The target was maltose O-acetyltransferase from Bacillota.

Target sequence: MGEYYYKVINRIIGKIKQYFWKIVFRKNLKIGNKSVIYPGCHFMIEKNGKIEIGNECFFNRNCSFTSLGKISIGNNCIFGENVKIYDHNHKHVIGSKPFKKQGYEIDKVSIGDNVWVGSDVIILPGVEIGKNVVIAAGAIVTKSVEENKIYISNKKILEGTNGVTI

Starting nanobody, numbered sequentially along the chain: EVQLQASGGGFVQPGGSLRLSCAASGATVSTLSLGWFRQAPGKEREFVSAIISDRGDRHYYADSVKGRFTISRDNSKNTVYLQMNSLRAEDTATYYCAWLDMNGYRGGGVYWGQGTQVTVSS

Co-folded model of the target and the binder:
Amino acid sequence: MGEYYYKVINRIIGKIKQYFWKIVFRKNLKIGNKSVIYPGCHFMIEKNGKIEIGNECFFNRNCSFTSLGKISIGNNCIFGENVKIYDHNHKHVIGSKPFKKQGYEIDKVSIGDNVWVGSDVIILPGVEIGKNVVIAAGAIVTKSVEENKIYISNKKILEGTNGVTI
Amino acid sequence: EVQLQASGGGFVQPGGSLRLSCAASGATVSTLSLGWFRQAPGKEREFVSAIISDRGDRHYYADSVKGRFTISRDNSKNTVYLQMNSLRAEDTATYYCAWLDMNGYRGGGVYWGQGTQVTVSS
Repeated sequence: MGEYYYKVINRIIGKIKQYFWKIVFRKNLKIGNKSVIYPGCHFMIEKNGKIEIGNECFFNRNCSFTSLGKISIGNNCIFGENVKIYDHNHKHVIGSKPFKKQGYEIDKVSIGDNVWVGSDVIILPGVEIGKNVVIAAGAIVTKSVEENKIYISNKKILEGTNGVTI
Repeated sequence: EVQLQASGGGFVQPGGSLRLSCAASGATVSTLSLGWFRQAPGKEREFVSAIISDRGDRHYYADSVKGRFTISRDNSKNTVYLQMNSLRAEDTATYYCAWLDMNGYRGGGVYWGQGTQVTVSS
């Protein structure tokens, strides 16, 4: 009985958190119908940033999206746990002002419809992901991905694993 | 642990058909995302097709095989198939079945099974 009430309370807290974000960020945050965001996700939108999420998306626990420009996500997307999306980087020109005072480079991120992003994926600024793309877990996505493709982490892909038993 | 065994390769004339099988052990194939890759002599290994386990199956094909190859899953036999029709000489390669770790169970990436040879020649 206690576990049932704990689960119900966490579900309620999750819905309240999503509602709170919509109030705080208003026009800068759009979450489409039937999209589900699990506990532990963190959305941060700075002054001119926007996060737009389409319909029927699912975000597993602990995803972190921070926007200073624009992060757009289409419909029917699935995100694994701990996915990170950033549309900005600190400027770090050596020999000028201290790094913390140099501001940011901003480059929007867009994700098309019906994309599955595996757990622990990091999507870097400026990346455009086409529709029907699958991103394998653990990938660091540094380049845009054409529609209808599978993007696999280059750290483990094709490392000469002939005869590997899984 | 999960083990993958590819079979069904062979010699076939252009225009012919073959069906490759990828049998899994140590896991139920219905929960796995599996892909087919191929490597011709002197070339890099390339993607052929994948079946991605997501609240249903998603099917992916390389442009060079669309319309000719079909990937499918038979849960009763715990096996994924690659039906290869209208075979051409350029389809000659060693074909590998691979597990695609979508959930990070093994830290992500691609885990290869043993290959099976497909030779298309007159």

All structures and binding outcomes described here were computed, not measured.

The first design, S53P/G104V/G107N, underperformed the starting nanobody in silico. Neither molecule was placed confidently on the target, so no contacts could explain the difference. The starting sequence remained the running best.

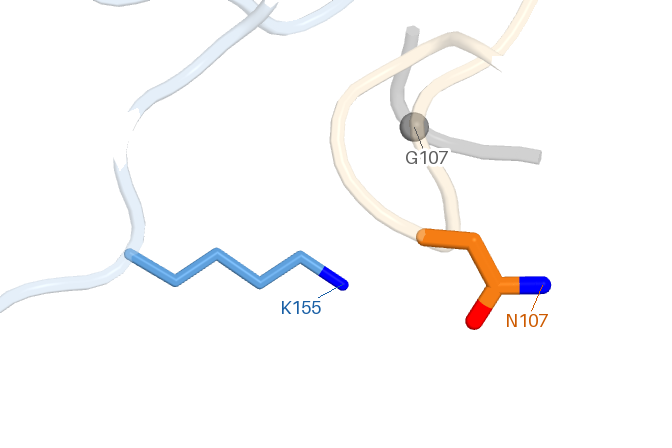
G107N near target Lys155, with the old binder overlaid on the new pose (in all close-ups, old side chains are gray, new ones orange and target residues blue). Here and below, any dashes link polar atoms that lie close in one sampled model; the text goes by what most predictions agree on, which may be fewer bonds.

S33Q/G108R was predicted to improve binding greatly and became the running best. A confident pose emerged, with Gln33 in CDR1 packed against target Trp116 and Arg108 in CDR3 only grazing target Ser153. Glutamine reaches farther than serine and may have offered the indole ring more surface, although this design did not separate the edits.

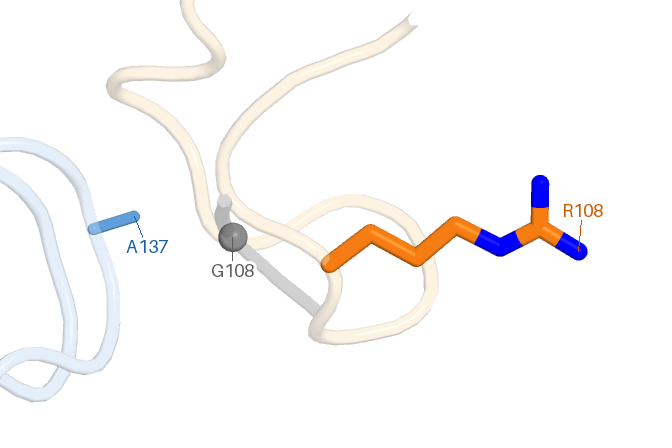
G108R with target Ala137.

Predicted affinity decreased sharply with D101R/M102L. In the running best, CDR3 residues Asp101 and Met102 formed backbone-to-backbone hydrogen bonds with target Ala137 and Ser119, respectively, and Met102 packed against target Trp116, Val134, Ile135 and Ala136. The variant had no reliable pose. Reversing a charge and replacing flexible methionine with branched leucine may have unsettled this closely fitted segment.

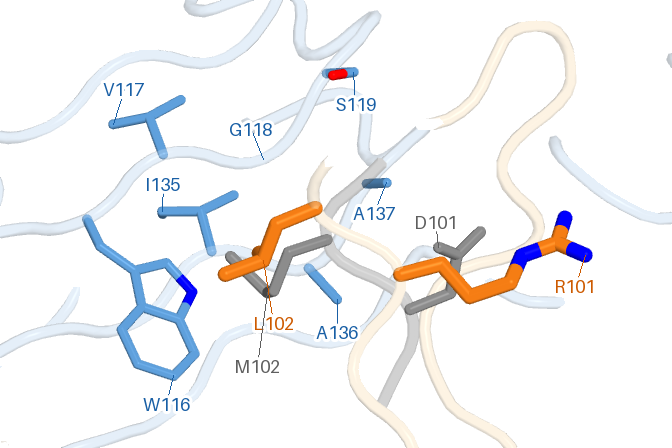
M102L and D101R with target Trp116 to Ser119 and Ile135 to Ala137.

D54M/R106G outperformed the running best in silico, and both edits were carried forward. In CDR2, Asp54 had packed only against target Trp116, whereas Met54 also reached Ile78, Asn114 and Val115. A flexible, nonpolar side chain plausibly suited this largely hydrophobic patch better than a carboxylate. Binder position 106 made no persistent contact before or after.

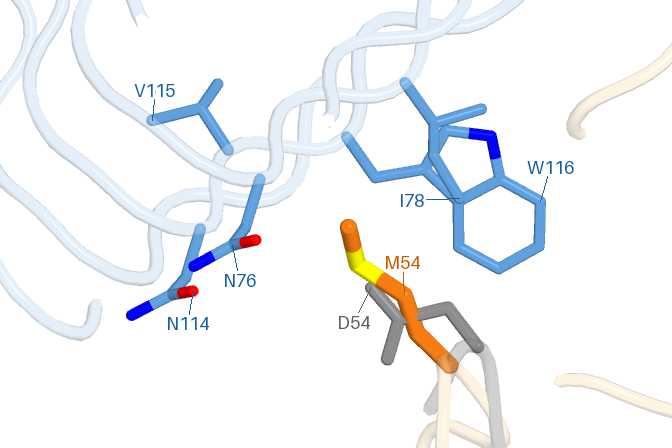
D54M with target Asn76, Ile78, Asn114, Val115 and Trp116.

Q33S/M54G/G107P was predicted to impair binding severely, and the pose became uncertain. The edits cut back two side chains that covered target Trp116, Gln33 and Met54. Proline also constrained CDR3 where the Gly107 backbone had hydrogen-bonded to target Lys155. Any of these changes could have contributed.

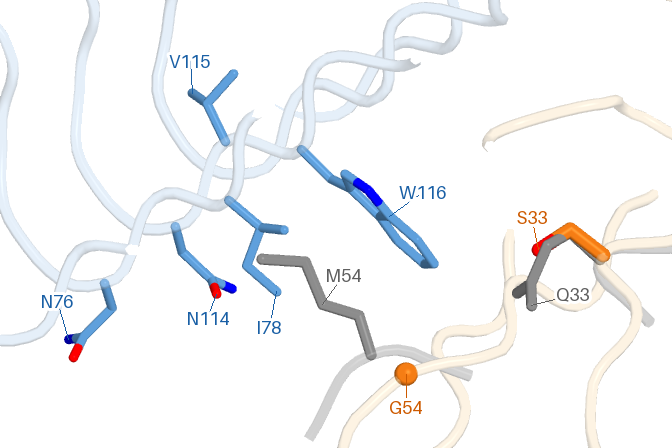
M54G and Q33S with target Asn76, Ile78 and Asn114 to Trp116.

With R58D/R108F, predicted affinity fell steeply and no dependable pose remained. Arg58 in CDR2 had hydrogen-bonded to the backbone of target Asn114, while Arg108 had only brushed target Ser153 and Lys155. Aspartate is short and cannot donate a hydrogen bond to a carbonyl, making position 58 the likelier source of the loss.

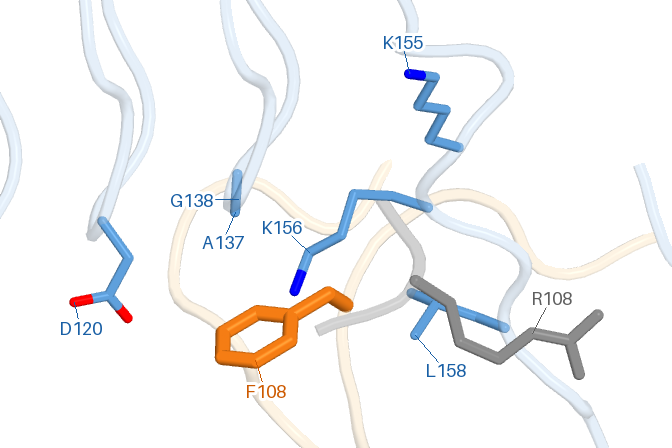
R108F with target Asp120, Ala137, Gly138, Lys155, Lys156 and Leu158.

N103G/R108G left predicted affinity essentially unchanged and was not retained. Binder position 103 lightly touched target Ser119 and Ala137 with either residue, and Gly108 made only a marginal contact with Ala137. Framework Phe37 and Phe47 lost their packing against target Ile166 without apparent net cost. Arg108 thus seemed dispensable, suggesting that Gln33 had driven the earlier gain.

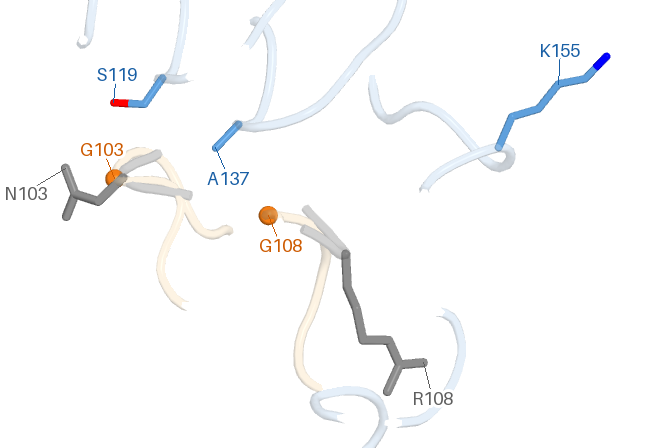
R108G and N103G with target Ser119, Ala137 and Lys155.

Q33I/R58H underperformed the running best by a wide margin in silico and could not be placed with confidence. The design altered both the Gln33 contact with target Trp116 and the Arg58 bond to the target Asn114 backbone. Isoleucine branches close to the main chain and histidine lacks the reach of arginine, so either could have fitted poorly.

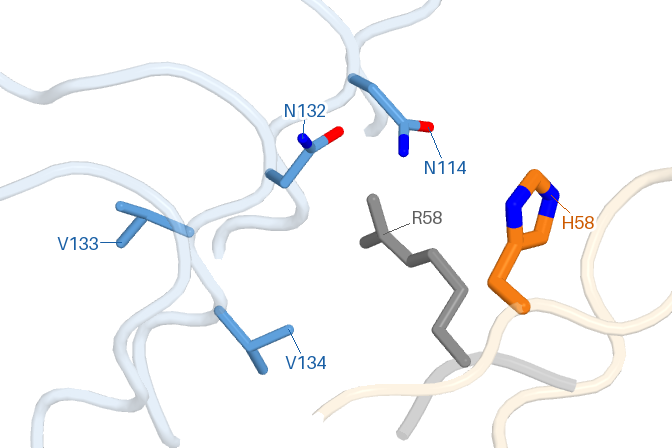
R58H with target Asn114, Asn132, Val133 and Val134.

A large decrease in predicted affinity followed Q33D/G104F, again without a reliable pose. Aspartate put a shorter, charged side chain where Gln33 had met target Trp116. Phenylalanine added bulk where Gly104 had skimmed target Ser119, Asp120 and Ala137, possibly crowding the loop.

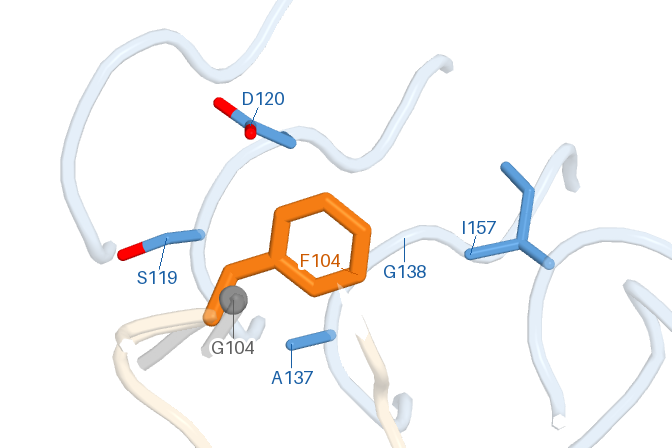
G104F with target Ser119, Asp120, Ala137, Gly138 and Ile157.

R58H/G107D was predicted to impair binding. His58 only grazed target Asn114 instead of bonding to its backbone, and Asp107 lost the bond that Gly107 had made to target Lys155. Binder Arg55 also lost its hydrogen bond to the target Asn76 backbone. New packing of framework Tyr60 against target Asn132 apparently did not compensate.

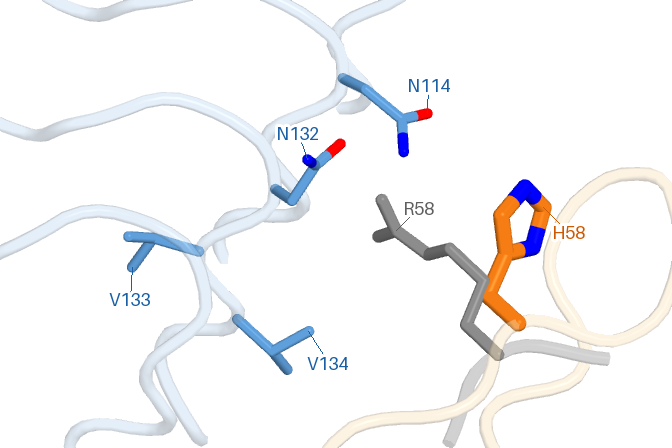
R58H with target Asn114 and Asn132 to Val134.

Restoring two starting residues with Q33S/M54D greatly decreased predicted affinity. Ser33 scarcely reached target Trp116, and Asp54 kept that contact but not those with Ile78, Asn114 and Val115. The pose shifted, separating binder Phe37 and Phe47 from target Ile166 and breaking the Arg55 bond to the target Glu56 backbone. The result was consistent with a need for longer, uncharged side chains around Trp116.

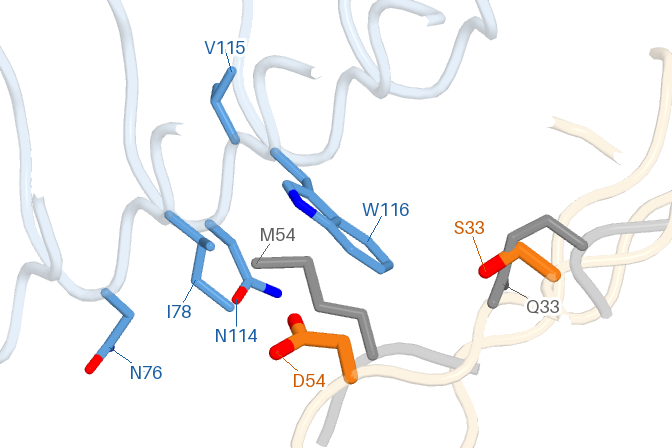
M54D and Q33S with target Asn76, Ile78 and Asn114 to Trp116.

S53P/G109Y underperformed in silico. Pro53, like Ser53, made only slight contact with target Trp116, while Tyr109 packed against target Ala137 and Lys156 where glycine had lightly touched Ala136 and Ala137. In a shifted pose, binder Tyr60 and Trp112 gained packing against target Lys149 and Ile157, respectively. However, binder Arg55 left target Ile78, and Phe37 and Phe47 left Ile166. The added contacts may have come at the expense of the overall fit.

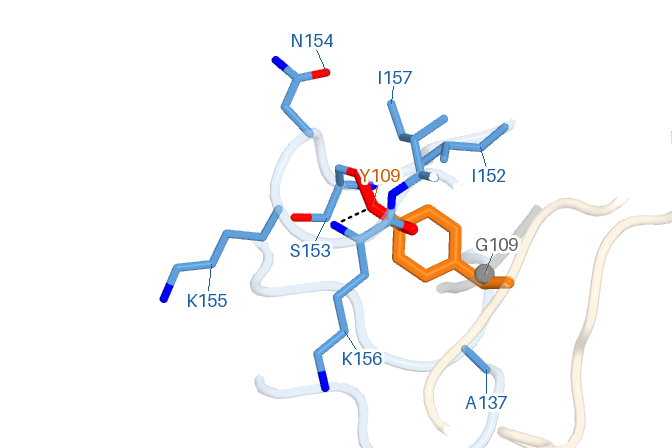
G109Y with target Ala137 and Ile152 to Ile157.

G104P/G107N was predicted to impair binding substantially. Pro104 packed against target Ser119, but Asn107 did not keep the backbone bond to target Lys155. The binder moved, losing the Arg55 bond to target Asn76 and the framework packing against target Ile166. These glycines may have allowed a CDR3 conformation that more restricted residues could not readily adopt.

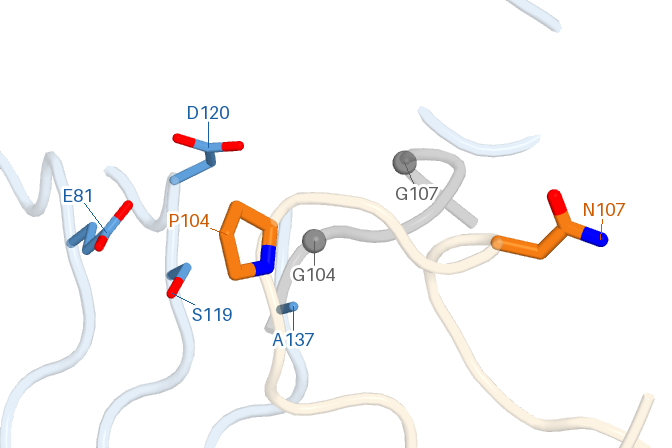
G104P and G107N with target Glu81, Ser119, Asp120 and Ala137.

Predicted affinity decreased with R58T/D101S. Ser101 preserved the backbone-to-backbone bond with target Ala137, showing that this bond did not require aspartate. Thr58, by contrast, made no lasting contact in place of the Arg58 bond to target Asn114, and binder Met54 lost its packing against target Val115. The contacts pointed toward the shortened side chain at position 58.

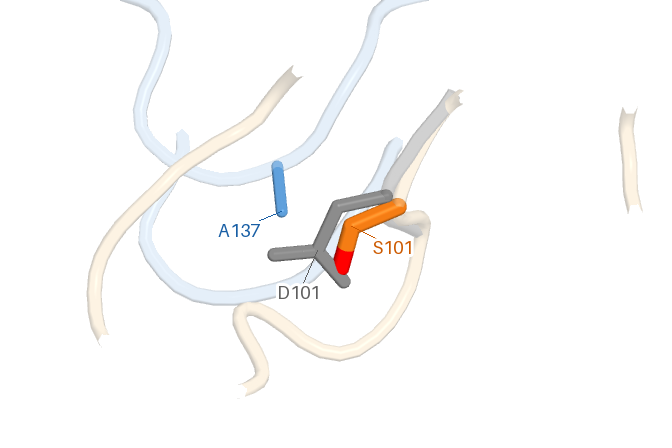
D101S with target Ala137.

M54I/R58W/M102R heavily underperformed in silico and yielded no trustworthy pose. Arg102 introduced a charge where methionine had lain against target Trp116, Val134, Ile135 and Ala136. Branched Ile54 and bulky Trp58 also replaced flexible residues that had reached target Asn114. All three changes were plausible liabilities.

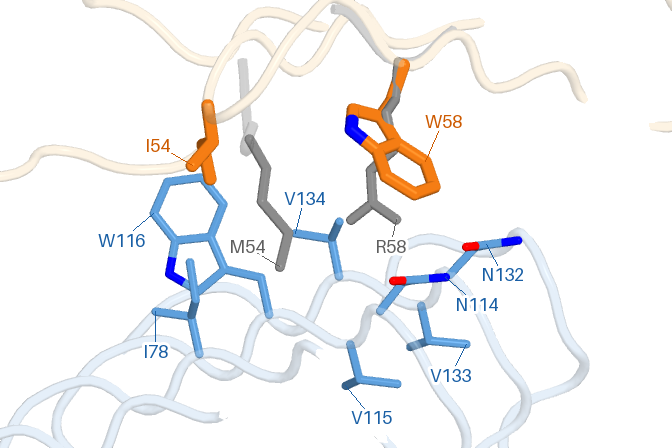
M54I and R58W with target Ile78, Asn114 to Trp116 and Asn132 to Val134, with the variant overlaid on the earlier design's pose.

For R55P/G107P, predicted affinity dropped markedly and the pose was poorly defined. Arg55 in CDR2 had hydrogen-bonded to the backbones of target Glu56 and Asn76 and packed against Asn76 and Ile78. Proline offered neither that reach nor a hydrogen-bond donor, and Pro107 may also have distorted the CDR3 turn beside target Lys155.

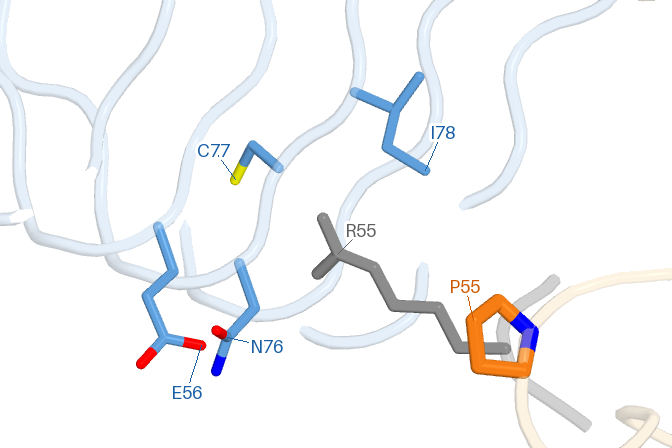
R55P with target Glu56, Asn76, Cys77 and Ile78.

R55Q/M102L/V110R was predicted to impair binding greatly. Gln55 lost the arginine's hydrogen bonds and only brushed target Asn76, Ile78 and Asn114. Leu102 lacked the methionine's packing, and its backbone bonded to target Ala137 instead of Ser119. Arg110 gave up the valine's contact with target Ile152. As the pose shifted, binder Tyr60 gained target Lys149, but Gln33, Phe37 and Phe47 lost target Trp116, Ile166 and Ile150, respectively. The damage was too widespread to assign to one edit.

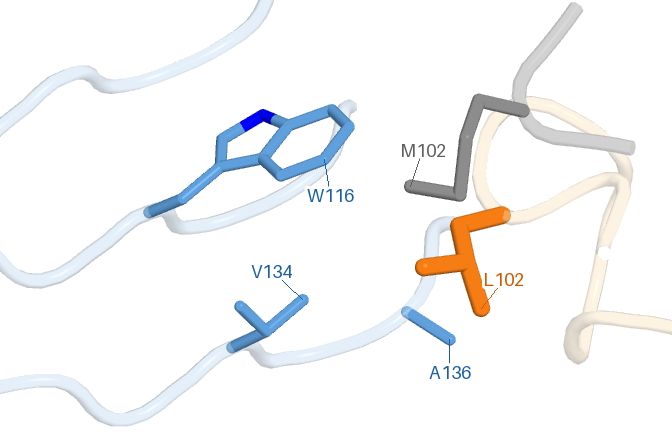
M102L with target Trp116, Val134 and Ala136, with the old binder overlaid on the new pose.

Predicted affinity increased with S53F/L100I/V110I, which became the running best. Ile100 and Ile110 kept the packing of their predecessors against target Ile150 and Ile152, respectively. Phe53, like serine, only grazed target Trp116, and binder Phe37 and Phe47 lost contact with target Ile166. The isoleucines may have fitted the nonpolar surface more closely, but the contacts did not explain the gain.

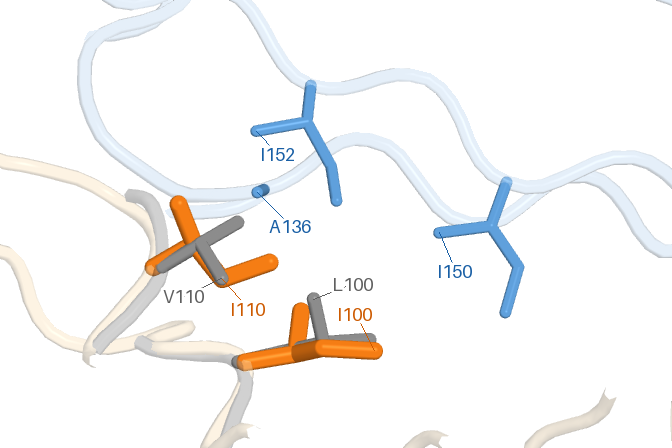
L100I and V110I with target Ala136, Ile150 and Ile152.

This design was the best overall. Carrying S33Q/S53F/D54M/L100I/R106G/G108R/V110I, it far outperformed the starting nanobody in silico, although its interface was predicted with only moderate confidence.

Final sequence: EVQLQASGGGFVQPGGSLRLSCAASGATVSTLQLGWFRQAPGKEREFVSAIIFMRGDRHYYADSVKGRFTISRDNSKNTVYLQMNSLRAEDTATYYCAWIDMNGYGGRGIYWGQGTQVTVSS

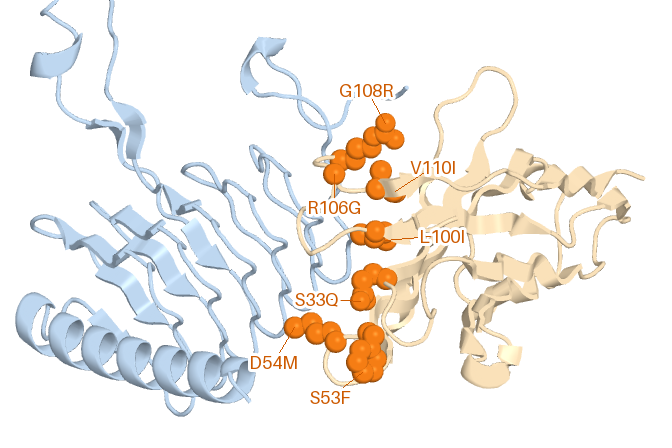
The whole final complex, with the target in pale blue, the binder in pale orange and side chains that differ from the start as orange spheres.

Overall, the predictions favored a binder that covered target Trp116 and the hydrophobic surface formed by Ile78, Val134, Ile150 and Ile152. Around Trp116, they favored long, flexible, uncharged side chains (Gln33, Met54 and Met102) alongside Ile52. Aliphatic residues at binder positions 100 and 110 suited Ile150 and Ile152, with framework Phe47 and Tyr60 also packing against Ile150.

The favored polar contacts were with the target backbone. Long hydrogen-bond donors suited binder positions 55 and 58, where Arg55 reached Glu56 and Asn76, and Arg58 reached Asn114 and Asn132. Binder Tyr60 also bonded to Asn132, while the main chain at binder positions 101 and 102 paired with Ala137 and Ser119.

The predictions disfavored shortening or branching binder residues 33, 54 and 102, placing charge on the hydrophobic surface, and replacing Arg55, Arg58, Gly104 or Gly107. Binder side chains at 103 and 108, and packing against target Ile166, appeared to matter little. Because every design combined edits, these preferences at individual positions remained inferences.